A tryptophan on a helix of the target, a DUF6415 family natural product biosynthesis protein from Streptomyces lydicus, offers a broad aromatic surface to a 93-residue minibinder. The structures and binding effects described here are all model predictions, and none is an experimental finding.

Target sequence: MDDKMARRGSYNADRMHAIVKAGENLIATTPFPPPRELEQYIRLLDRCLHILCSSAEERWGTLRKHSPEQLAFRRAIDYSRSAQAAGPGTGFVSATAYARGLWWAMKTLVDLAQ

Starting binder: GKVVTVNAASKKGEGDLFEVAVSFPNDKYVAITVKVKDPDKVKSVTVKAKVKISGVEVTVTAMVPPDGTPVTVYVPNPDGKPPEVDVEVKIKQ

Predicted complex (target, then binder):
Amino acid sequence: MDDKMARRGSYNADRMHAIVKAGENLIATTPFPPPRELEQYIRLLDRCLHILCSSAEERWGTLRKHSPEQLAFRRAIDYSRSAQAAGPGTGFVSATAYARGLWWAMKTLVDLAQ
Amino acid sequence: GKVVTVNAASKKGEGDLFEVAVSFPNDKYVAITVKVKDPDKVKSVTVKAKVKISGVEVTVTAMVPPDGTPVTVYVPNPDGKPPEVDVEVKIKQ
């Protein structure tokens, strides 16, 4: 078991899947999630995405050039970085939209890391 | 007035690449859903929704998953009055 790899986040698949599942519930339960829970979840997503993107870049570098898999990794990494760079904007509505973008980026990277 | 206009006229023939739907699940908010219709032809899609309610304008920008998974933006409508909704979709290919 790779318990020491859990500090990197990307290699503990069960935990990453649970974080993605938590986002489905938080986002899907109401149009306007509780602000404190949303804020905390955004910070968690941001930390996870840094780890997942780093691992995905390493994996991307090992894949056959121009393969469908390599392109999928590049697209997911690029999307994640664009989503993080967009930022939460001003106000709760914009922060919720930002969180949904981060969540999708995380779900995609987690799915690819299988 | 009370007419909700979907501006899928991101114009220039881009309507074949995405779908935009505006709905009113109840009178307390409006829902704007966008999805990519042809994932193979787009790299990214960004939605910019301008919603004007009771003289207050809210602008929301959201990235749309390129794989066809829909994204929904919710905007509060506490007065329950018809909002003015203008949705701009920007596509990178």

That tryptophan, target W104, meets binder loop residues P65, P66, D67 and T69. On the binder's fifth strand, M63 lies against target Y79, S82 and A83, and V60 against target V93. Binder Y29, Y74 and P76 gather around a target loop carrying P31 and F32. All mutations below are in the binder, and each variant is built on the running best, initially this starting design.

## Variant 1: D40L, I91L

Neither D40, in a loop, nor I91, on strand 7, has a steady contact with the target. The variant ranks far higher and becomes the running best, carrying both mutations forward.

L40 only grazes target R75, and L91 makes no lasting contact. Elsewhere, binder V60 gains target S94, M63 gains target G101, and the V64 backbone hydrogen-bonds to target Y79. The binder may be seating more closely, but the mutated residues' own contacts do not explain the gain.

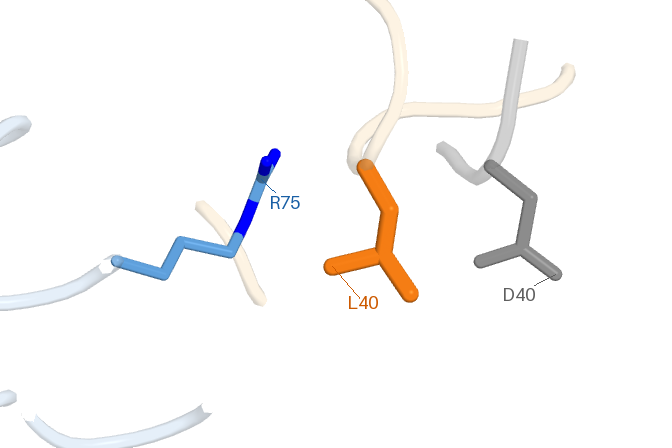
D40L beside target R75, with the old side chain in gray, the new one in orange and the target in blue. The close-ups each come from a single predicted structure, whose polar contacts are dashed; the text goes by what most predictions agree on, which may be fewer bonds.

## Variant 2: L40D, M63K, Y74T

Binder L40 grazes target R75, M63 covers target Y79, S82, A83 and G101, and Y74 meets target P31, F32 and R100. The combination is predicted to be severely damaging, and the binder has no reliable placement. Burying a lysine charge at position 63 is one plausible cause, and losing the ring at 74 is another.

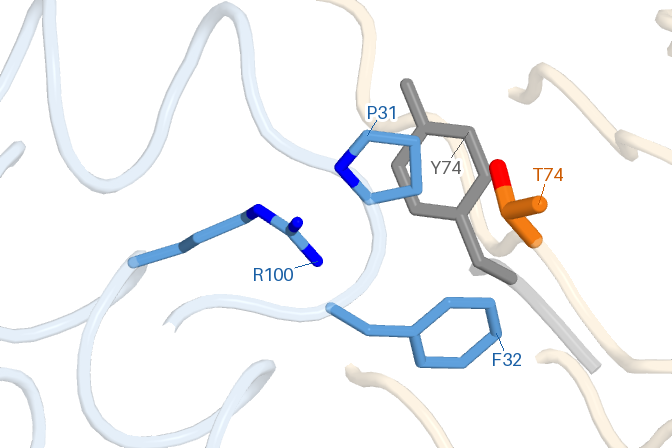
Y74T with target P31, F32 and R100.

## Variant 3: V60L, M63Y, P65K

Binder V60 rests on target V93 and S94, M63 on the patch around target Y79, and P65 on target W104. This variant ranks far lower, with no dependable pose. Tyrosine may be too wide for the methionine's space, though the other two mutations could matter as much.

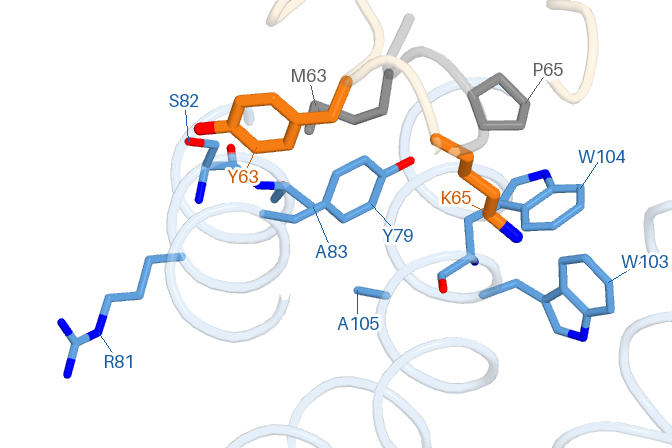
M63Y and P65K among target residues including Y79, S82, A83 and W104.

## Variant 4: V60L, P65M

M63 stays this time, while V60, on target V93 and S94, and P65, on target W104, change. The pair is predicted to be strongly damaging and leaves the pose uncertain. Both replacements are hydrophobic, so shape may be the issue: valine suits a strand and is shorter than leucine, while proline restrains a loop as methionine cannot.

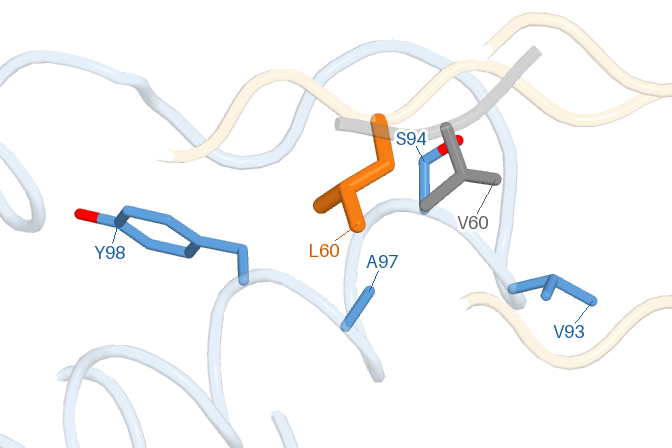
V60L with target V93, S94, A97 and Y98.

## Variant 5: V64R, D67I, T69Y

The backbone of binder V64 hydrogen-bonds to target Y79, and D67 and T69 lie against target W104. The result ranks far below the running best, and no convincing complex emerges. Three changes in one short loop may distort the turn that fits the tryptophan.

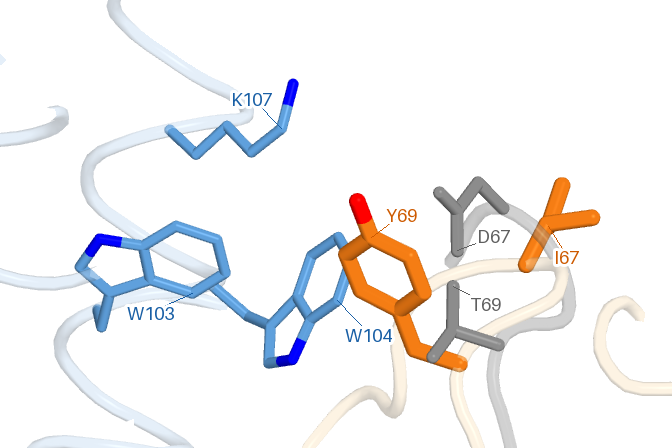
T69Y and D67I near target W103, W104 and K107.

## Variant 6: L40P, P66G

Binder L40 brushes target R75, while P66 touches both Y79 and W104 of the target. Together the mutations are predicted to be very damaging, with the binder's position unresolved. Glycine removes a packing ring and loosens one loop, and proline constrains the other; either could be responsible.

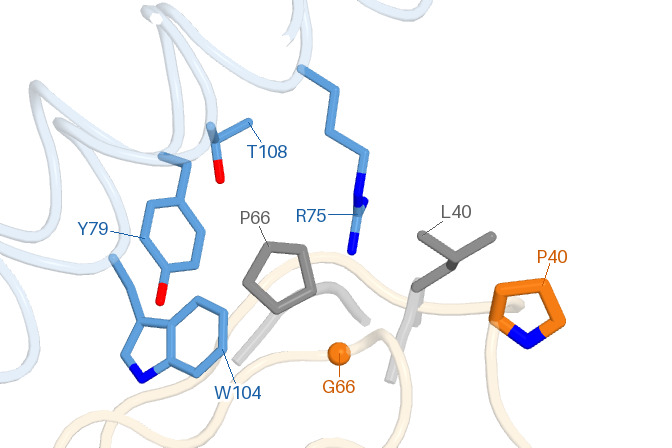
P66G and L40P with target R75, Y79, W104 and T108.

## Variant 7: L40D, M63P, Y74V

Binder L40 sits lightly on target R75, M63 covers the target's Y79 patch, and Y74 meets target P31, F32 and R100. The variant ranks much lower and lacks a trustworthy pose. Proline has no backbone NH for strand pairing and may disrupt strand 5, but its effect is not isolated.

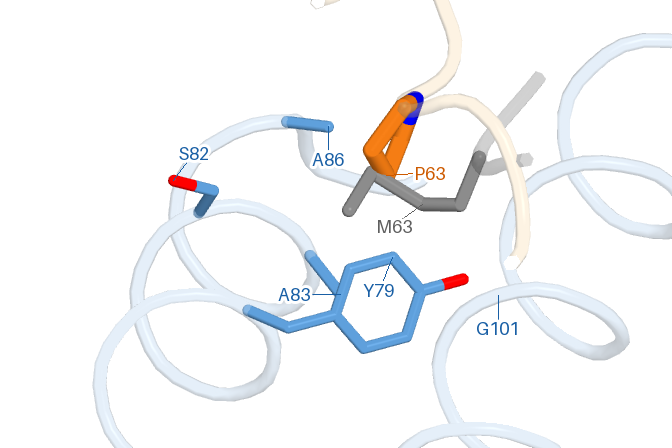
M63P with target Y79, S82, A83, A86 and G101.

## Variant 8: E14K, K43F, T59D

Binder E14, on strand 1, and T59, on strand 5, have no steady target contact, and loop residue K43 just reaches target S82. This set is predicted to be advantageous, and all three mutations pass into the new running best.

F43 lies against target R75, D78, Y79 and S82, while D59 skims target S94 and K14 stays out of contact. Binder V60 also gains target A97, and T61 gains target A86. A phenyl ring covering more of the helix is the likeliest explanation, although the three mutations are not tested separately.

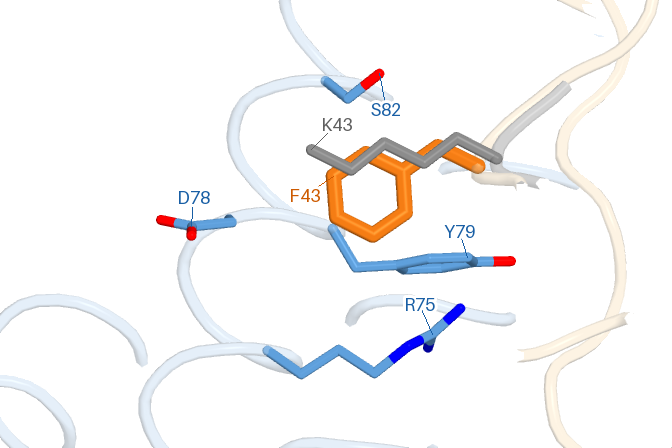
K43F with target R75, D78, Y79 and S82.

## Variant 9: F43E, P65Q

Binder F43 covers target R75, D78, Y79 and S82, and P65 leans on target W104. With both replaced, the design ranks far lower and cannot be placed with confidence. Two nonpolar rings give way to polar chains, and the glutamate may also be repelled by target D78.

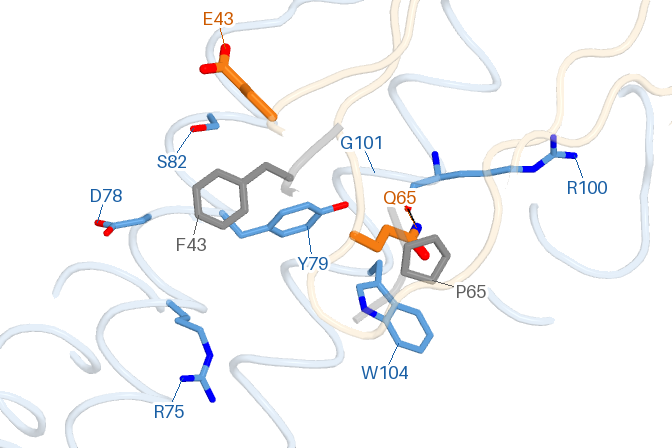
F43E and P65Q among target residues including R75, D78, Y79 and W104.

## Variant 10: T69S, Y74H

Binder T69 contacts target W104, and Y74, on strand 6, contacts target P31, F32 and R100. The pair is predicted to be tolerated, ranking about level with the running best, and is not carried forward.

S69 now only brushes W104. H74 keeps P31 and F32 but loses R100, and binder V60 loses target A97. Histidine's flat ring probably preserves the useful part of the tyrosine's packing, and the lost contacts appear dispensable here.

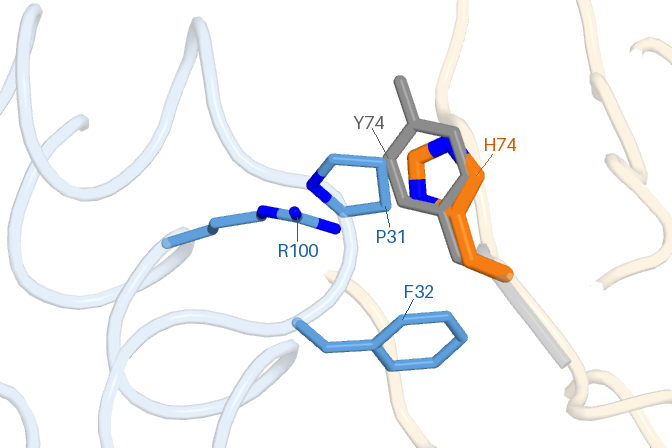
Y74H with target P31, F32 and R100.

## Variant 11: F43K, Y74L, P76K

Binder F43 lies along the helix bearing target Y79, Y74 meets target P31, F32 and R100, and P76 touches target F32 and V93. The prediction is heavily damaging, with no settled pose. Lysine at 43 is present in an earlier running best, which suggests that the changes beside target F32 contribute to the loss.

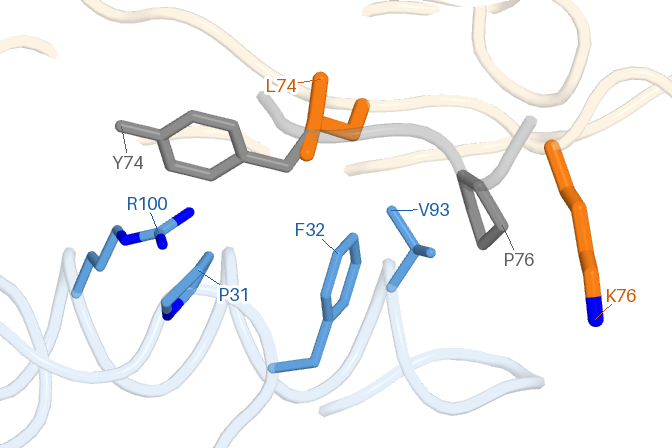
Y74L and P76K with target P31, F32, V93 and R100.

## Variant 12: F43K, M63K

Binder F43 and M63 both press against target Y79 and S82, among other residues. The double lysine variant ranks far lower, and its placement is unreliable. Since earlier designs dock with K43, suspicion falls mainly on a charge at 63, where target A83 and G101 offer nothing to offset it.

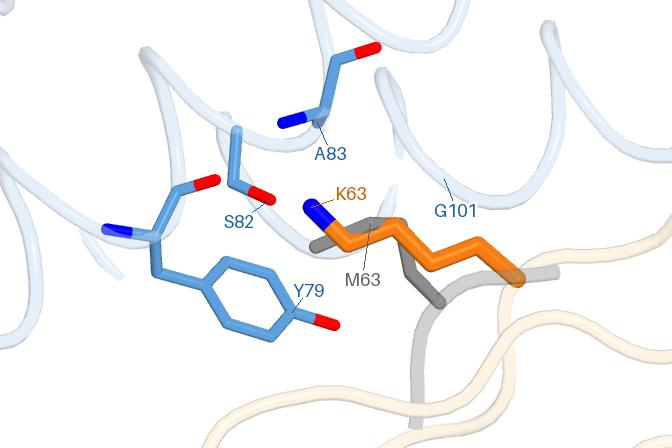
M63K with target Y79, S82, A83 and G101.

## Variant 13: L40F, M63F, Y74E

In the running best, L40 rests against target R75 and hydrogen-bonds to it through the backbone; M63 covers the target's Y79 patch, and Y74 its P31, F32 and R100. These mutations are predicted to be severely damaging, and no clear pose remains. A rigid ring may fit poorly where methionine can bend, and glutamate is an unlikely partner for the nonpolar target loop.

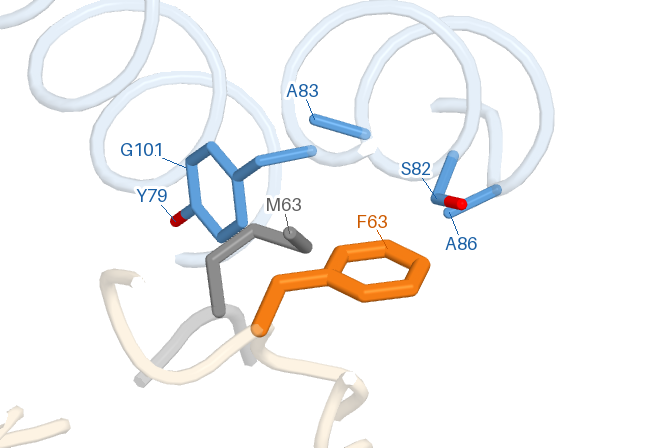
M63F with target Y79, S82, A83, A86 and G101.

## Variant 14: V42E, D67S

Binder V42 makes glancing contact with target R75, and D67 lies against target W104. Ranking falls far lower, without a credible complex. An acid near R75 might seem attractive, but either mutation could upset its loop's shape; these sparse contacts do not explain so large a loss.

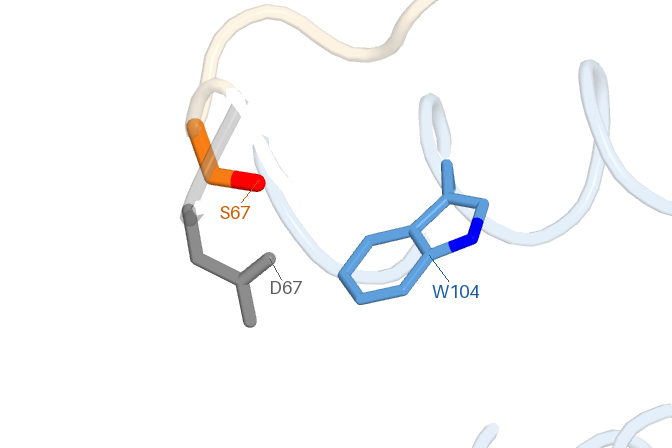
D67S beside target W104.

## Variant 15: V60S, V75H, P76A

Binder V60 contacts target V93, S94 and A97, V75 grazes target F32, and P76 spans target F32 and V93. The trio is predicted to be strongly damaging.

None of the new residues holds a steady target contact. Binder Y29 also loses target P31, V58 loses target V93, and T61 loses target A86. Stripping nonpolar surface from around V93 and F32 seems to loosen this whole side of the interface.

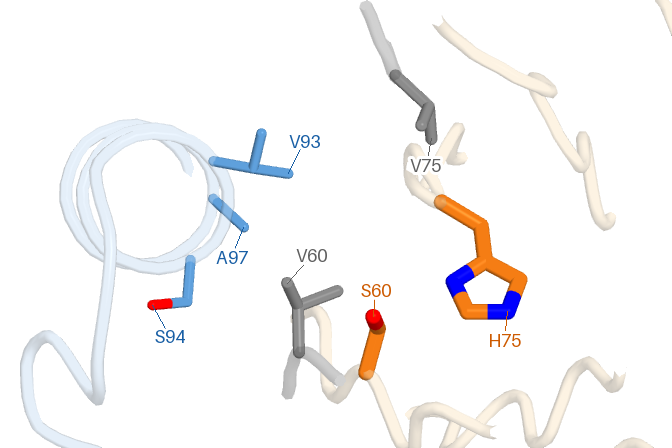
V60S and V75H with target V93, S94 and A97.

## Variant 16: Y29W, P65Y

Binder Y29, on strand 3, touches target P31 and F32, and P65 touches target W104. This variant ranks much lower than the running best.

W29 retains only F32. Y65 still meets W104, but binder T69 loses that contact and V60 loses target A97. The larger rings may prop the surfaces apart.

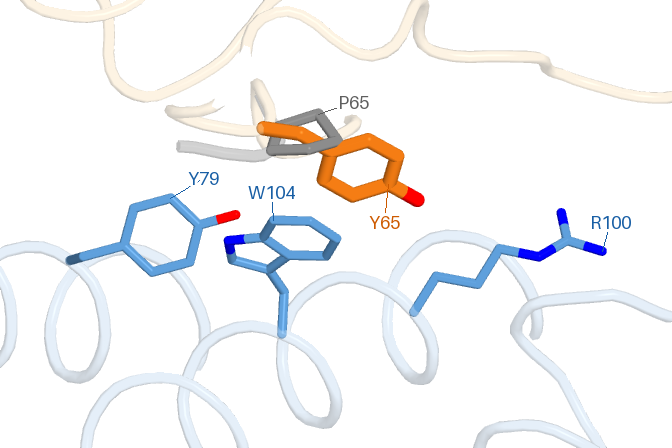
P65Y with target Y79, R100 and W104.

## Variant 17: Y29F, P66E

Binder Y29 sits against target P31 and F32, and P66 bridges target Y79 and W104. Changing both is predicted to be very damaging and leaves the docking in doubt. Glutamate between two aromatic residues looks the harsher change, though a role for the Y29 hydroxyl cannot be excluded.

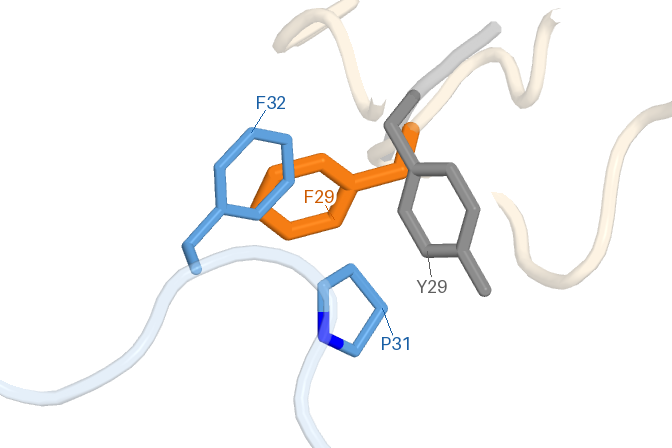
Y29F with target P31 and F32.

## Variant 18: V60E, M63W, P66F

Binder V60 faces target V93, S94 and A97, M63 covers the target's Y79 patch, and P66 meets target Y79 and W104. The design ranks far lower, with no reliable binding arrangement. A buried acid and two bulky rings probably ask too much of a closely fitted surface.

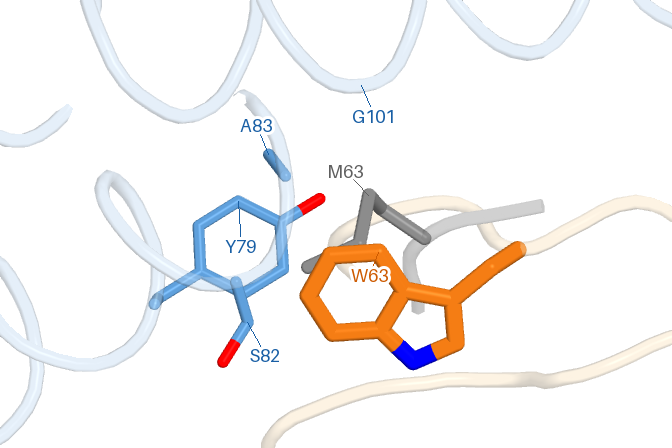
M63W with target Y79, S82, A83 and G101.

## Variant 19: V58F, M63Y

On binder strand 5, V58 touches target V93, and M63 touches target Y79, S82, A83 and G101. The two aromatic replacements are predicted to be severely damaging, and the pose is uncertain. Crowding is again a reasonable inference, at either position or both.

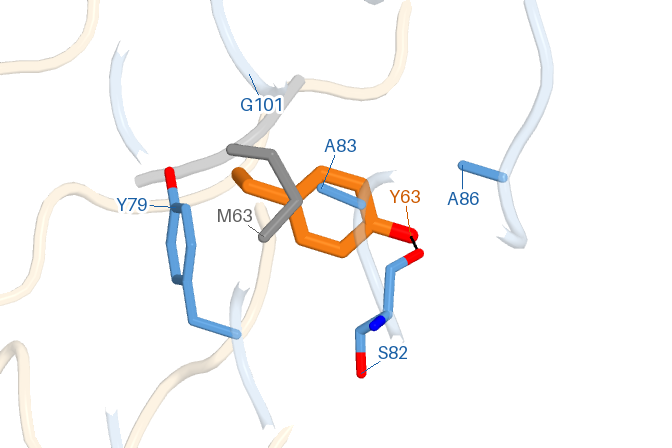
M63Y with target Y79, S82, A83, A86 and G101.

## The final design

The overall best is variant 8, which carries E14K, D40L, K43F, T59D and I91L. It ranks far higher than the starting design, and its interface is predicted with confidence.

Final binder: GKVVTVNAASKKGKGDLFEVAVSFPNDKYVAITVKVKDPLKVFSVTVKAKVKISGVEVDVTAMVPPDGTPVTVYVPNPDGKPPEVDVEVKLKQ

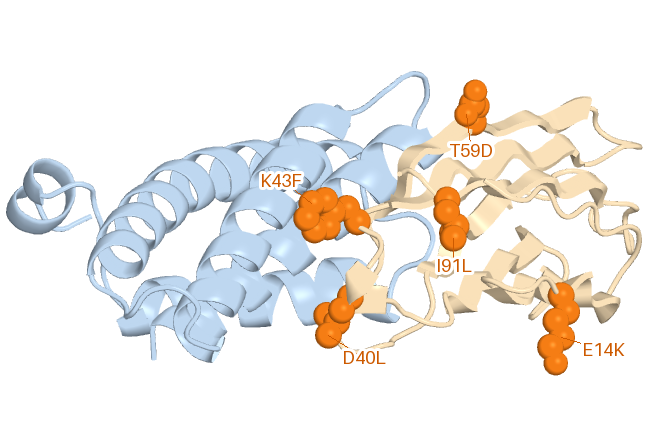
The final complex, with the target in pale blue, the binder in pale orange and the side chains that differ from the start as orange spheres.

## What this target wants

The predictions favor close, largely nonpolar packing along the target's helices. Binder position 43 suits a phenyl ring against target R75, D78, Y79 and S82, with leucine nearby at 40. Position 63 suits a flexible, uncharged methionine, and positions 58 and 60 suit compact valines beside target V93. Backbone hydrogen bonds join binder P39 and L40 to target R75, and binder V64 to target Y79.

At target W104, the favored binder loop keeps P65, P66 and D67, with a small threonine or serine at 69. Around target P31 and F32, the predictions favor binder Y29, P76 and a flat ring at 74, either tyrosine or histidine.

They disfavor charge at binder positions 60, 63 or 76, aromatic bulk at 58 or 63, and replacement of the prolines facing W104. Every variant changes several residues at once, so these preferences are firmer for each patch than for any single position.